# Designing a nanobody against a Streptomyces DUF732 protein

An aspartate lies among arginines on one helix of the target, a DUF732 domain-containing protein from Streptomyces. Nearby are another helix and a proline-rich N-terminal stretch. Every structure and binding outcome described here is computed, not measured.

Target sequence: PKPSAAAPVKPATGNGIPSPDAGQQATLVRALRAVEPALVTKEDRAVSRARDVCTDIKGGKDAATVQRNARSRFEGGTVPSLTDDQAANIVTAVRSSFCG

Starting nanobody: QVQLVESGGGLVQAGDSLRLSCAASGRNFSIFDMGWFRQALGKEREFVAVISASDGSTYYTDSVKGRFTISRDNAKNTVYLQMNSLKPEDTAVYYCARSNPNVEDPGDFEDWADYWGQGTQVTVSS

The two are predicted to dock like this:
């Protein structure tokens, strides 16, 4: 019999990193779509990337590092590159929707 | 641009150990989850191991638990797979992969990675 392939599952991390509720997610997605519609093609992945940005914010990284990491987290796949301004707007979207 | 280059594969006997390495180029290696997948001849690619960027947590497919260990060295932009007590069924091409970023759909791991290496062959003879 074929072995079952199990997809990688990253455990949910609730240690001080908020998860957006439905209203916060709608706010996040709307703001991210305004930056670049391709960022929110899969909303669940956009939320996961946004939570990783929030981890950097809450982890005390400086603003330049937060922005540089946000760019890297959202680049790839259908979004091959982002500008510095787009990255700054992503960080703002994360802060204003659920990360504070 | 990101490139992933696997090395360390080879032909070994059952019960032997091998250590695979994956050198990653590009920026910000330390912020991405890294994983190993494998594909045996005539089969679909399957998940082997992943290591989390955030806290270093590791996850393994059941058939390799207790035998394989994934680790990373962020200073060298490298992820490793230590494979102990190798069995003939471990024979496969092993691929390194980088996550874009968290995977929340466990039923579709083909979407897990944004970059894949070209693979390194591991052959375990009985």
């Amino acid at each position: 019999p074929k072995p079952s392939a199990a997809a990688p599952v990253k455990p949910a991390t609730g240690n001080g990193i908020p998860s957006p509720d439905a209203g916060q997610q709608a706010t996040l997605v709307r703001a991210l779509r305004a930056v670049e519609p391709a960022l929110v093609t899969k909303e669940d992945r956009a939320v996961s990337r946004a939570r990783d940005v929030c981890t950097d914010i809450k982890g005390g990284k400086d603003a330049a590092t937060v922005q540089r990491n946000a760019r890297s987290r959202f680049e790839g796949g259908t979004v091959p590159s982002l500008t510095d301004d787009q990255a700054a707007n992503i960080v703002t979207a994360v802060r204003s929707s659920f990360c504070g | 641009q990101v490139q992933l280059v696997e090395s360390g594969g080879g032909l070994v006997q059952a019960g032997d150990s091998l250590r695979l390495s994956c050198a990653a180029s590009g920026r910000n290696f330390s912020i991405f989850d890294m994983g190993w997948f494998r594909q045996a001849l005539g089969k679909e690619r399957e998940f082997v191991a992943v290591i989390s960027a955030s806290d270093g947590s590791t996850y393994y497919t059941d058939s390799v638990k207790g035998r394989f260990t994934i680790s990373r060295d962020n200073a060298k932009n490298t992820v490793y797979l230590q494979m102990n007590s190798l069995k003939p069924e471990d024979t496969a091409v092993y691929y390194c992969a980088r996550s874009n970023p968290n995977v929340e759909d466990p039923g579709d791991f083909e979407d897990w990675a944004d970059y894949w290496g070209q693979g390194t062959q591991v052959t375990v003879s009985s």

Numbering is sequential along each chain, with no antibody scheme applied. Target residues are marked as such; all others are the nanobody's. Each variant is made from, and compared with, the best design so far, called the template.

## I31->H/Y59->I/E104->K

These replacements fall in CDR1, CDR2 and CDR3, respectively. The starting template has no reliable pose, so its contacts are unknown. Is binding diminished?

Prediction: Yes, diminished. The variant has no reliable pose either, so contacts cannot explain why.

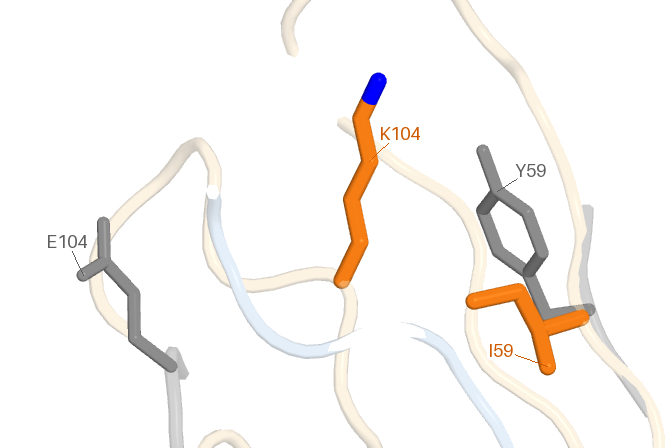
E104->K and Y59->I, with old side chains gray and new ones orange; target residues, blue in other close-ups, are too distant to appear. In every panel, a dashed line is a polar contact in that particular model; the description keeps to bonds found in a majority of the models.

## N28->T/F32->H/E104->G

Two CDR1 replacements accompany removal of a CDR3 side chain, all at positions without known contacts. Would I regret ordering this?

Prediction: Probably; binding gets worse. The pose remains uncertain, and no single replacement can be blamed.

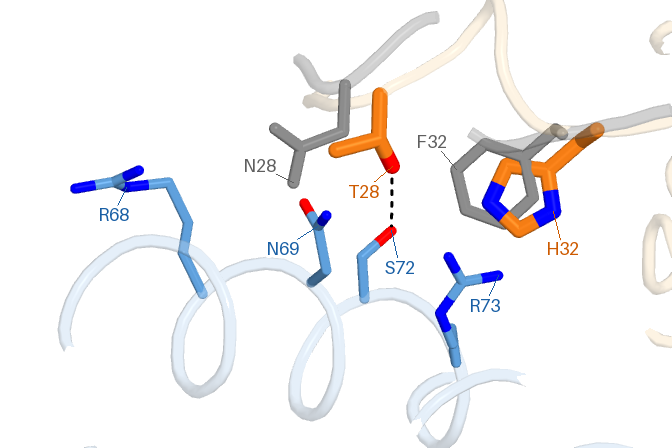
N28->T and F32->H with target R68, N69, S72 and R73.

## F32->H

Here only the CDR1 phenylalanine, its partners unknown, gives way to a more polar ring. What is the net effect on binding?

Prediction: A net loss, still without a dependable pose. This replacement alone is unfavorable, so the previous variant says little about its other two.

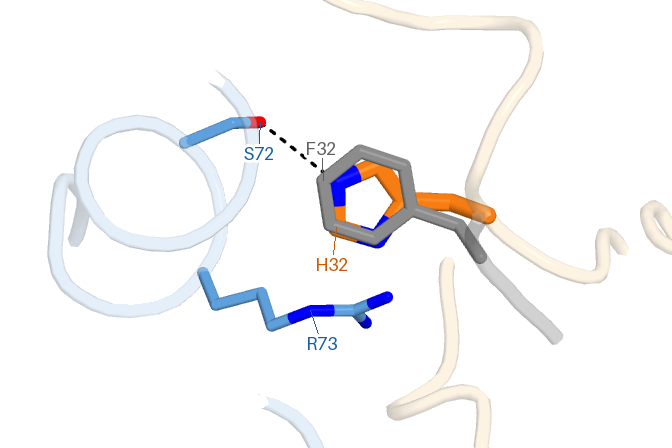
F32->H with target S72 and R73.

## P101->G

A rigid CDR3 proline, with no established contacts, becomes glycine. How does this stack up against the template?

Prediction: Far ahead. A credible pose emerges, with the G101 backbone hydrogen bonding to target R45. Glycine's flexibility and backbone NH, both lacking in proline, may let the loop settle against the helix. This variant becomes the template.

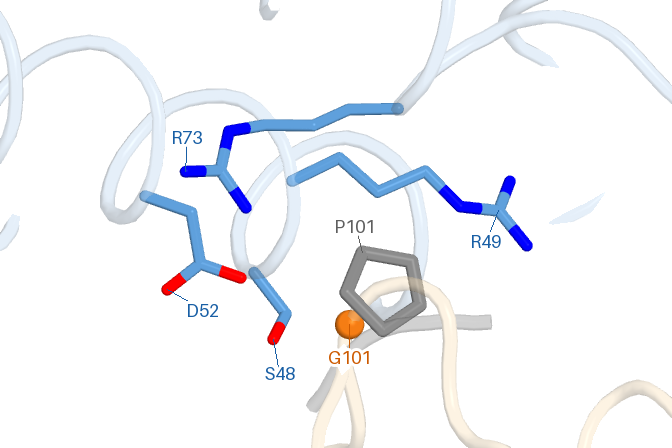
P101->G with target S48, R49, D52 and R73.

## N28->T/E104->L/A113->E

In CDR1, N28 packs and hydrogen bonds with target S72. In CDR3, E104 forms a salt bridge with target R51, and A113 grazes target R45. Is binding diminished when all three change?

Prediction: Yes, and the pose becomes uncertain. Removing a salt bridge or adding charge at 113 could matter, but neither is tested separately.

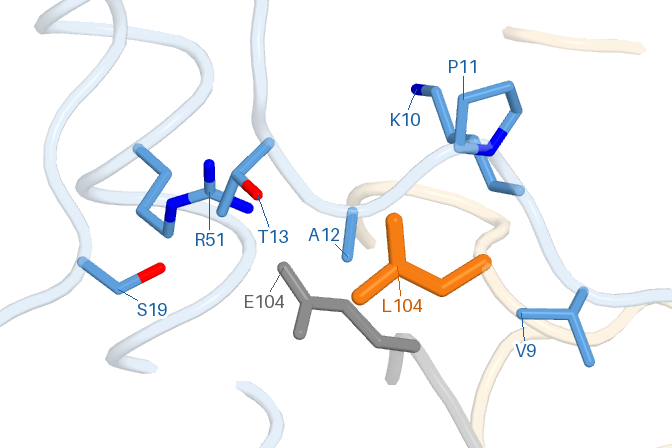
E104->L overlaid on the template's pose, near target V9, K10, P11, T13 and R51.

## F32->H on the G101 template

F32 now rests against target S72 and R73. Would I regret ordering histidine here?

Prediction: Probably; binding weakens. H32 packs and hydrogen bonds with target S72 but leaves target R73. Although N102 gains a hydrogen bond to target D52, framework E44 loses target P1. Phenylalanine's nonpolar face seems worth more than the added polar contacts.

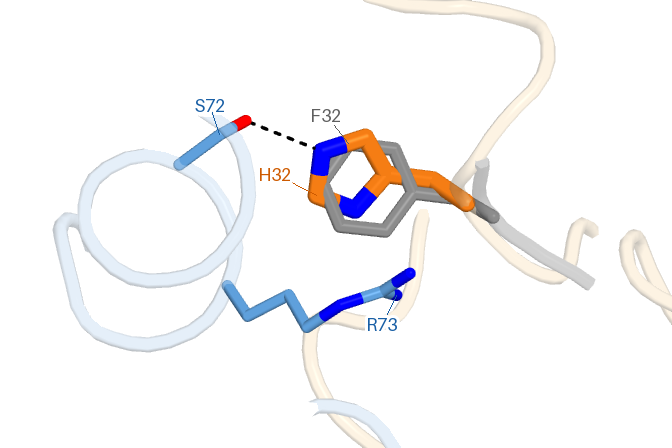
F32->H with target S72 and R73.

## I31->A

I31 in CDR1 packs against target N69 and R73, and its backbone hydrogen bonds to the latter. What is the net effect of trimming it to alanine?

Prediction: A large loss in binding, with no trustworthy pose. Alanine can still make backbone hydrogen bonds, so the missing hydrophobic bulk is the likely cause.

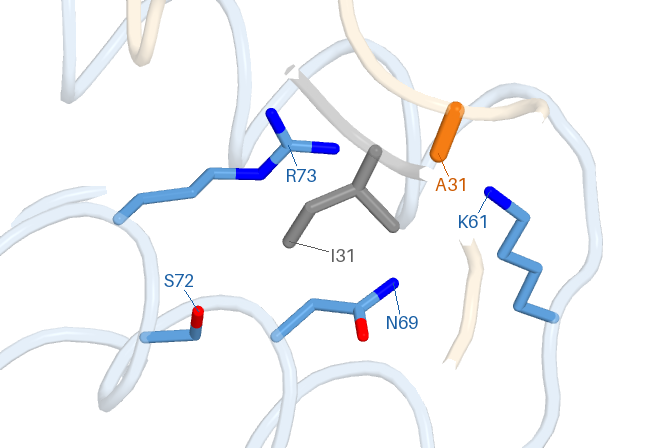
I31->A with target K61, N69, S72 and R73.

## N28->T/S54->T/V103->Q

N28 packs and hydrogen bonds with target S72, S54 in CDR2 has no stable partner, and V103 in CDR3 lies against target D44. How does this variant compare with the template?

Prediction: Ahead of it. T28 preserves the contacts at 28, T54 remains unengaged, and Q103 hydrogen bonds to target T13 and D52 while packing against target R51.

The pose shifts: framework F47 and CDR2's Y59 reach target V9, and Q1 bonds to the backbone of target V79. Salt bridges from E104 to target R51 and D114 to target R45 disappear. Glutamine's polar reach is a plausible explanation, though its contribution is not isolated. All three replacements enter the template.

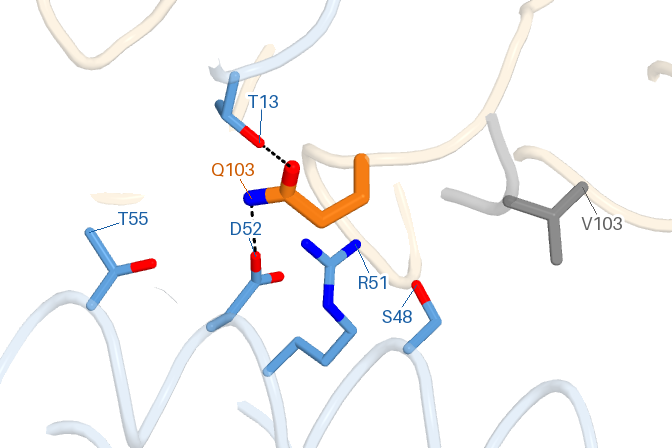
V103->Q with target T13, S48, R51, D52 and T55.

## F32->H on the T28/T54/G101/Q103 template

F32 still leans on target S72 and R73. Does histidine diminish binding in this setting?

Prediction: Yes, diminished. H32 keeps both partners and adds a hydrogen bond to target S72, but the pose moves. F47 and Y59 leave target V9, and R27 approaches the like-charged target R68. The polar ring may favor a poorer overall placement.

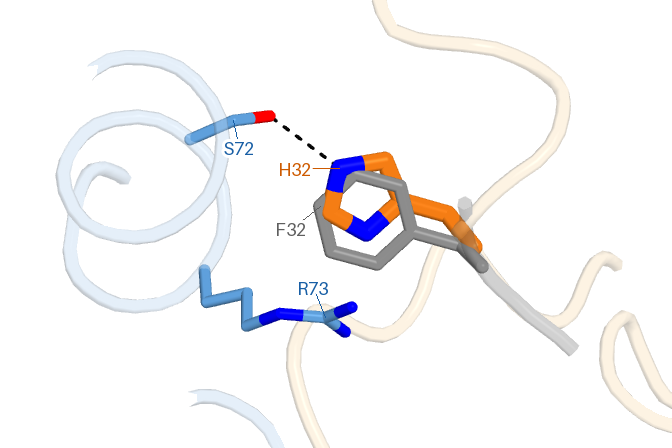
F32->H with target S72 and R73.

## F32->N

This time a small amide replaces the ring that sits on target S72 and R73. Would I regret ordering it?

Prediction: Probably; binding declines. N32 finds no lasting contact, T28 stops packing against target S72, and N100 loses its hydrogen bond to target R45. Together with histidine, this suggests that the position needs a large nonpolar surface.

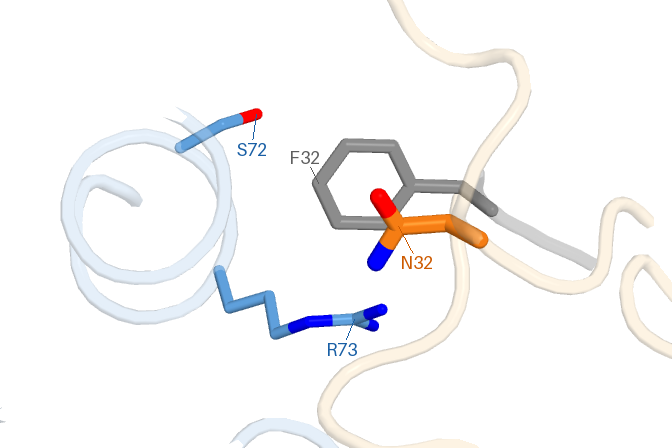
F32->N with target S72 and R73.

## Y59->D

Y59 in CDR2 lies along target V9, K10 and P11. What is the net effect of aspartate on binding?

Prediction: A large net loss. D59 only brushes target P11 and forms no salt bridge with target K10. The pose shifts, and N102 loses its backbone bond to that lysine. A short, charged side chain is probably a poor cover for this largely nonpolar stretch.

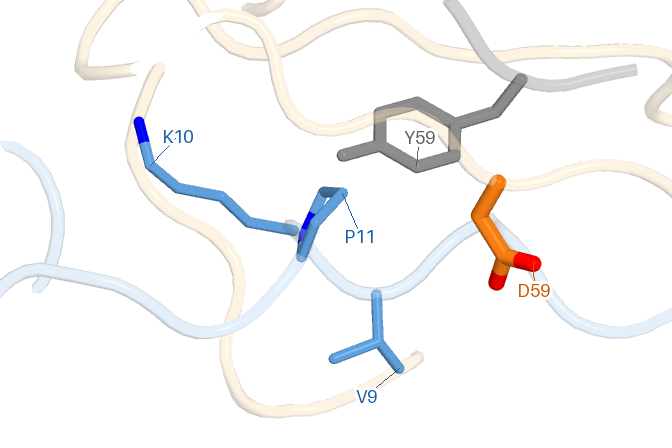
Y59->D with target V9, K10 and P11.

## N102->G

N102 in CDR3 makes backbone hydrogen bonds to target K10 and D52. How does glycine stack up?

Prediction: Behind the template. Of those bonds, only the one to target D52 survives. N100 and G101 gain hydrogen bonds in a shifted pose, but F47 loses target V9 and Y59 loses target K10. Asparagine may help shape the loop so that it also holds the target's N-terminal stretch.

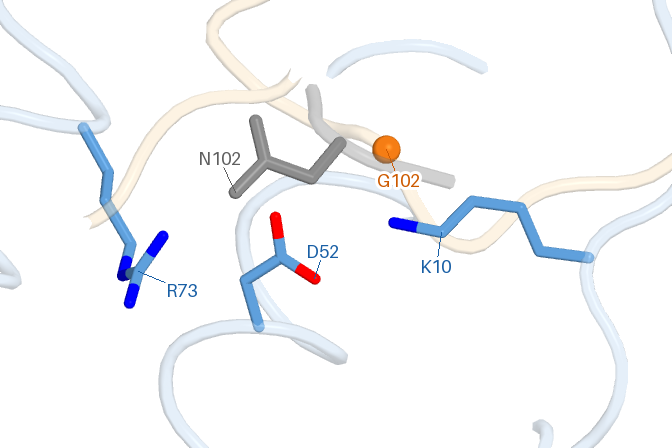
N102->G with target K10, D52 and R73.

## Y59->I

The tyrosine spanning target V9, K10 and P11 becomes a branched hydrophobic residue. Is binding diminished?

Prediction: Yes, though less severely than with aspartate. I59 packs against target P8 and K10, while F47 slides from target V9 to P8. Hydrophobicity alone appears insufficient; the broad ring probably matters.

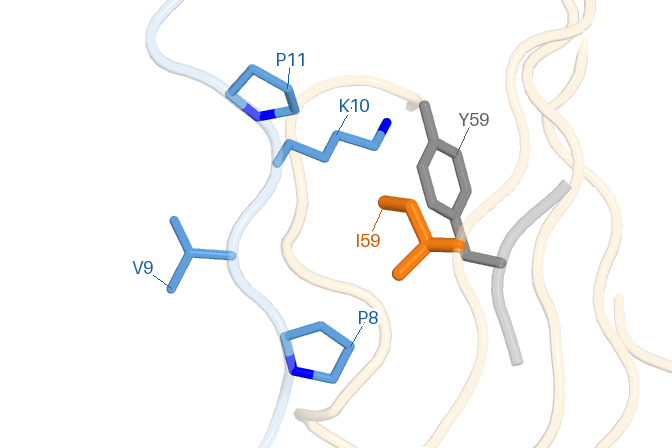
Y59->I with target P8, V9, K10 and P11.

## N100->E/Q103->H/D111->E

All three lie in CDR3. N100 packs and hydrogen bonds with target R45, and Q103 engages target T13, R51 and D52. D111 packs against target R45 and bonds to it through the backbone, close to the like-charged target D44. Would I regret this order?

Prediction: Very probably; binding gets much worse. E100 and E111 form salt bridges with target R49 and K42, respectively, but H103 has no persistent contact and E111 stays near target D44. The new charge pairs apparently cannot repay what is lost, though blame cannot be divided.

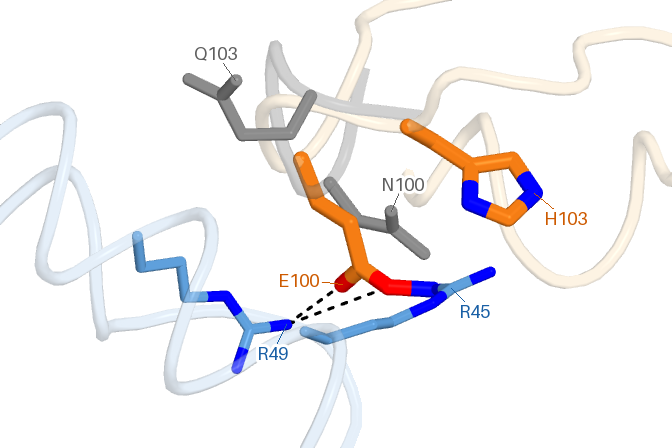
Q103->H and N100->E with target R45 and R49.

## T28->Q/G101->R/N102->K

T28 packs and hydrogen bonds with target S72, G101 skims target S48 and D52, and the N102 backbone bonds to target K10 and D52. What is the net effect of these longer side chains?

Prediction: A large loss in binding, and no reliable pose. Bulky positive residues could crowd and repel the arginine-rich helix, although T28->Q may also contribute.

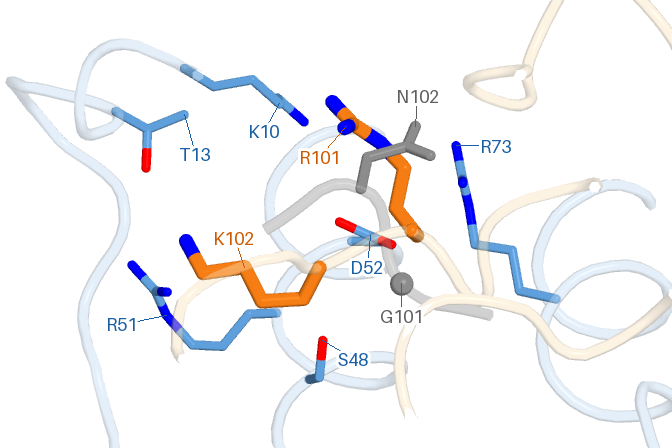
N102->K and G101->R overlaid on the template's pose, near target K10, S48, R51, D52 and R73.

## Q103->R

Q103 hydrogen bonds to target T13 and D52 and packs against target R51. How does arginine compare?

Prediction: It falls behind. R103 makes only glancing contact with target K10 and S48 and does not pair with target D52. The shifted pose restores E104's salt bridge to target R51 but pulls F47 and Y59 off target V9. A neutral amide probably suits these mixed charges better.

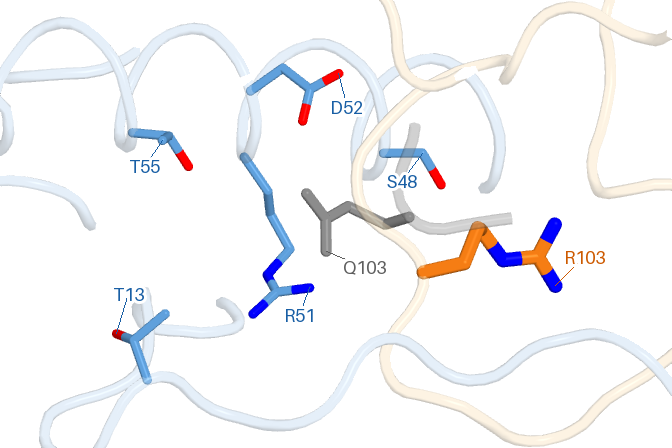
Q103->R with target T13, S48, R51, D52 and T55.

## D33->G

D33 in CDR1 forms a salt bridge with target K10. Is binding diminished without this side chain?

Prediction: Yes, greatly. G33 holds no stable contact, and as the pose moves, T28 loses its hydrogen bond to target S72 and F47 leaves target V9. The charge pair likely anchors the target's N-terminal stretch, though glycine may also loosen CDR1.

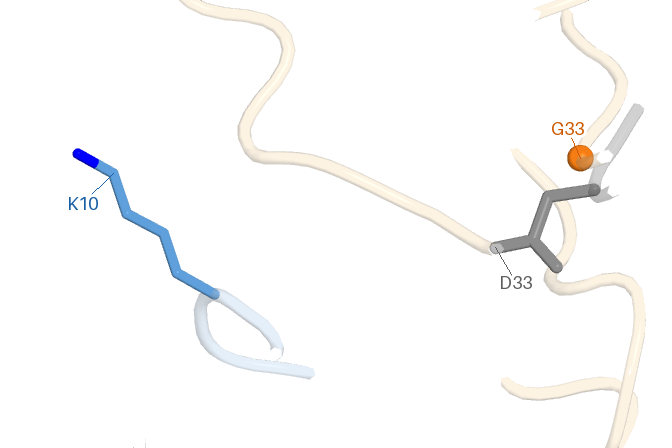
D33->G with target K10.

## F32->S/E104->H/D114->W

F32 rests on target S72 and R73, and E104 packs and hydrogen bonds with target S48. D114 in CDR3 pairs with target R49 and touches target G76. Would I regret ordering this combination?

Prediction: Very probably; binding drops sharply and the pose is unresolved. Losing phenylalanine fits the earlier results at 32, but the other replacements could share responsibility.

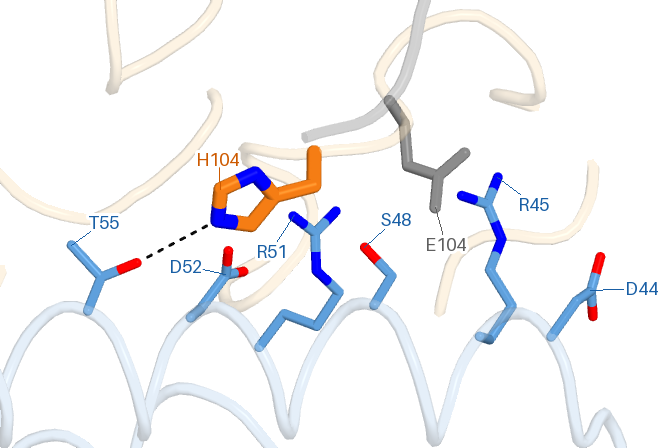
E104->H with target D44, R45, S48, R51, D52 and T55.

## E104->G

Glycine alone replaces the CDR3 glutamate that packs and hydrogen bonds with target S48. What is the net effect on binding?

Prediction: A large net gain. G104 itself hardly touches target R45 and R51, but the pose shifts and its neighbors gain backbone hydrogen bonds: G101 to target R45 and S48, and N102 to target S48. This comes despite D114 losing its salt bridge to target R49.

Removing the side chain probably lets the loop lie closer to the helix. The earlier variant with G104 still had P101 and carried the unfavorable H32, which may have hidden the benefit. The replacement is kept.

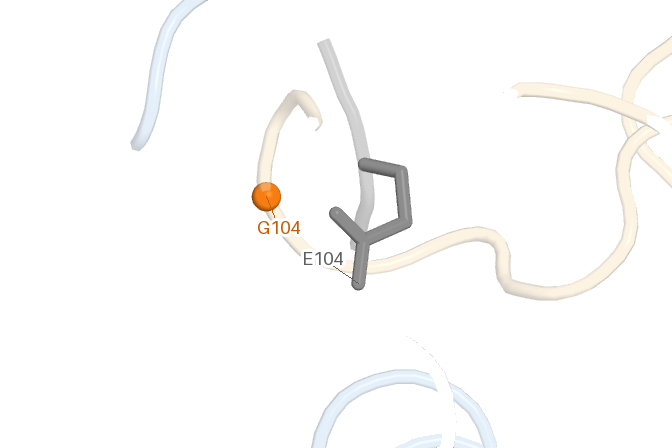
E104->G, with no target residue near enough to be drawn.

## What this target wants from a binder

The best design carries N28->T/S54->T/P101->G/V103->Q/E104->G. It has a confident modelled interface and is predicted to bind far better than the start.

Final nanobody: QVQLVESGGGLVQAGDSLRLSCAASGRTFSIFDMGWFRQALGKEREFVAVISATDGSTYYTDSVKGRFTISRDNAKNTVYLQMNSLKPEDTAVYYCARSNGNQGDPGDFEDWADYWGQGTQVTVSS

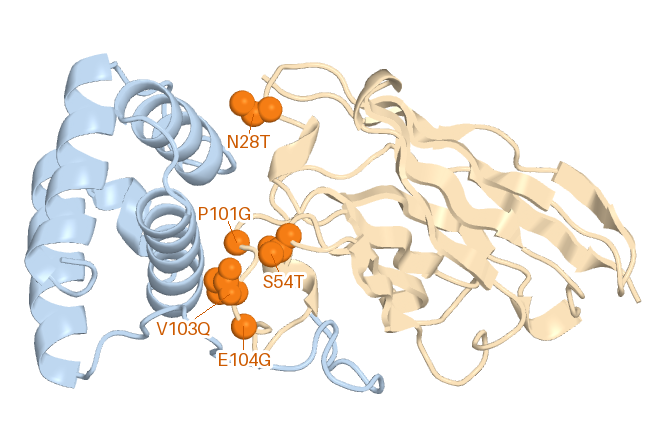
The final complex, with the target pale blue, the nanobody pale orange and changed side chains as orange spheres.

Against the helix bearing target R45, S48 and D52, the predictions favor a CDR3 that hydrogen bonds largely through its backbone. That means glycine at 101 and 104, with neutral amides retained at 100, 102 and 103. Farther along, D111 pairs with target K42, while D114 and Y115 rest on target G76.

At target N69, S72 and R73, they favor hydrophobic bulk from I31 and F32, beside a small hydrogen-bonding residue at 28. Along target V9 to P11, they favor the aromatic Y59 and an acidic D33 for target K10, supported by F47, V50 and D105.

The predictions argue against proline at 101, glycine at 102, added positive charge at 101 to 103, and smaller or more polar side chains at 31, 32 and 59. A new salt bridge or hydrogen bond is no guarantee of better predicted binding, especially when packing elsewhere is lost.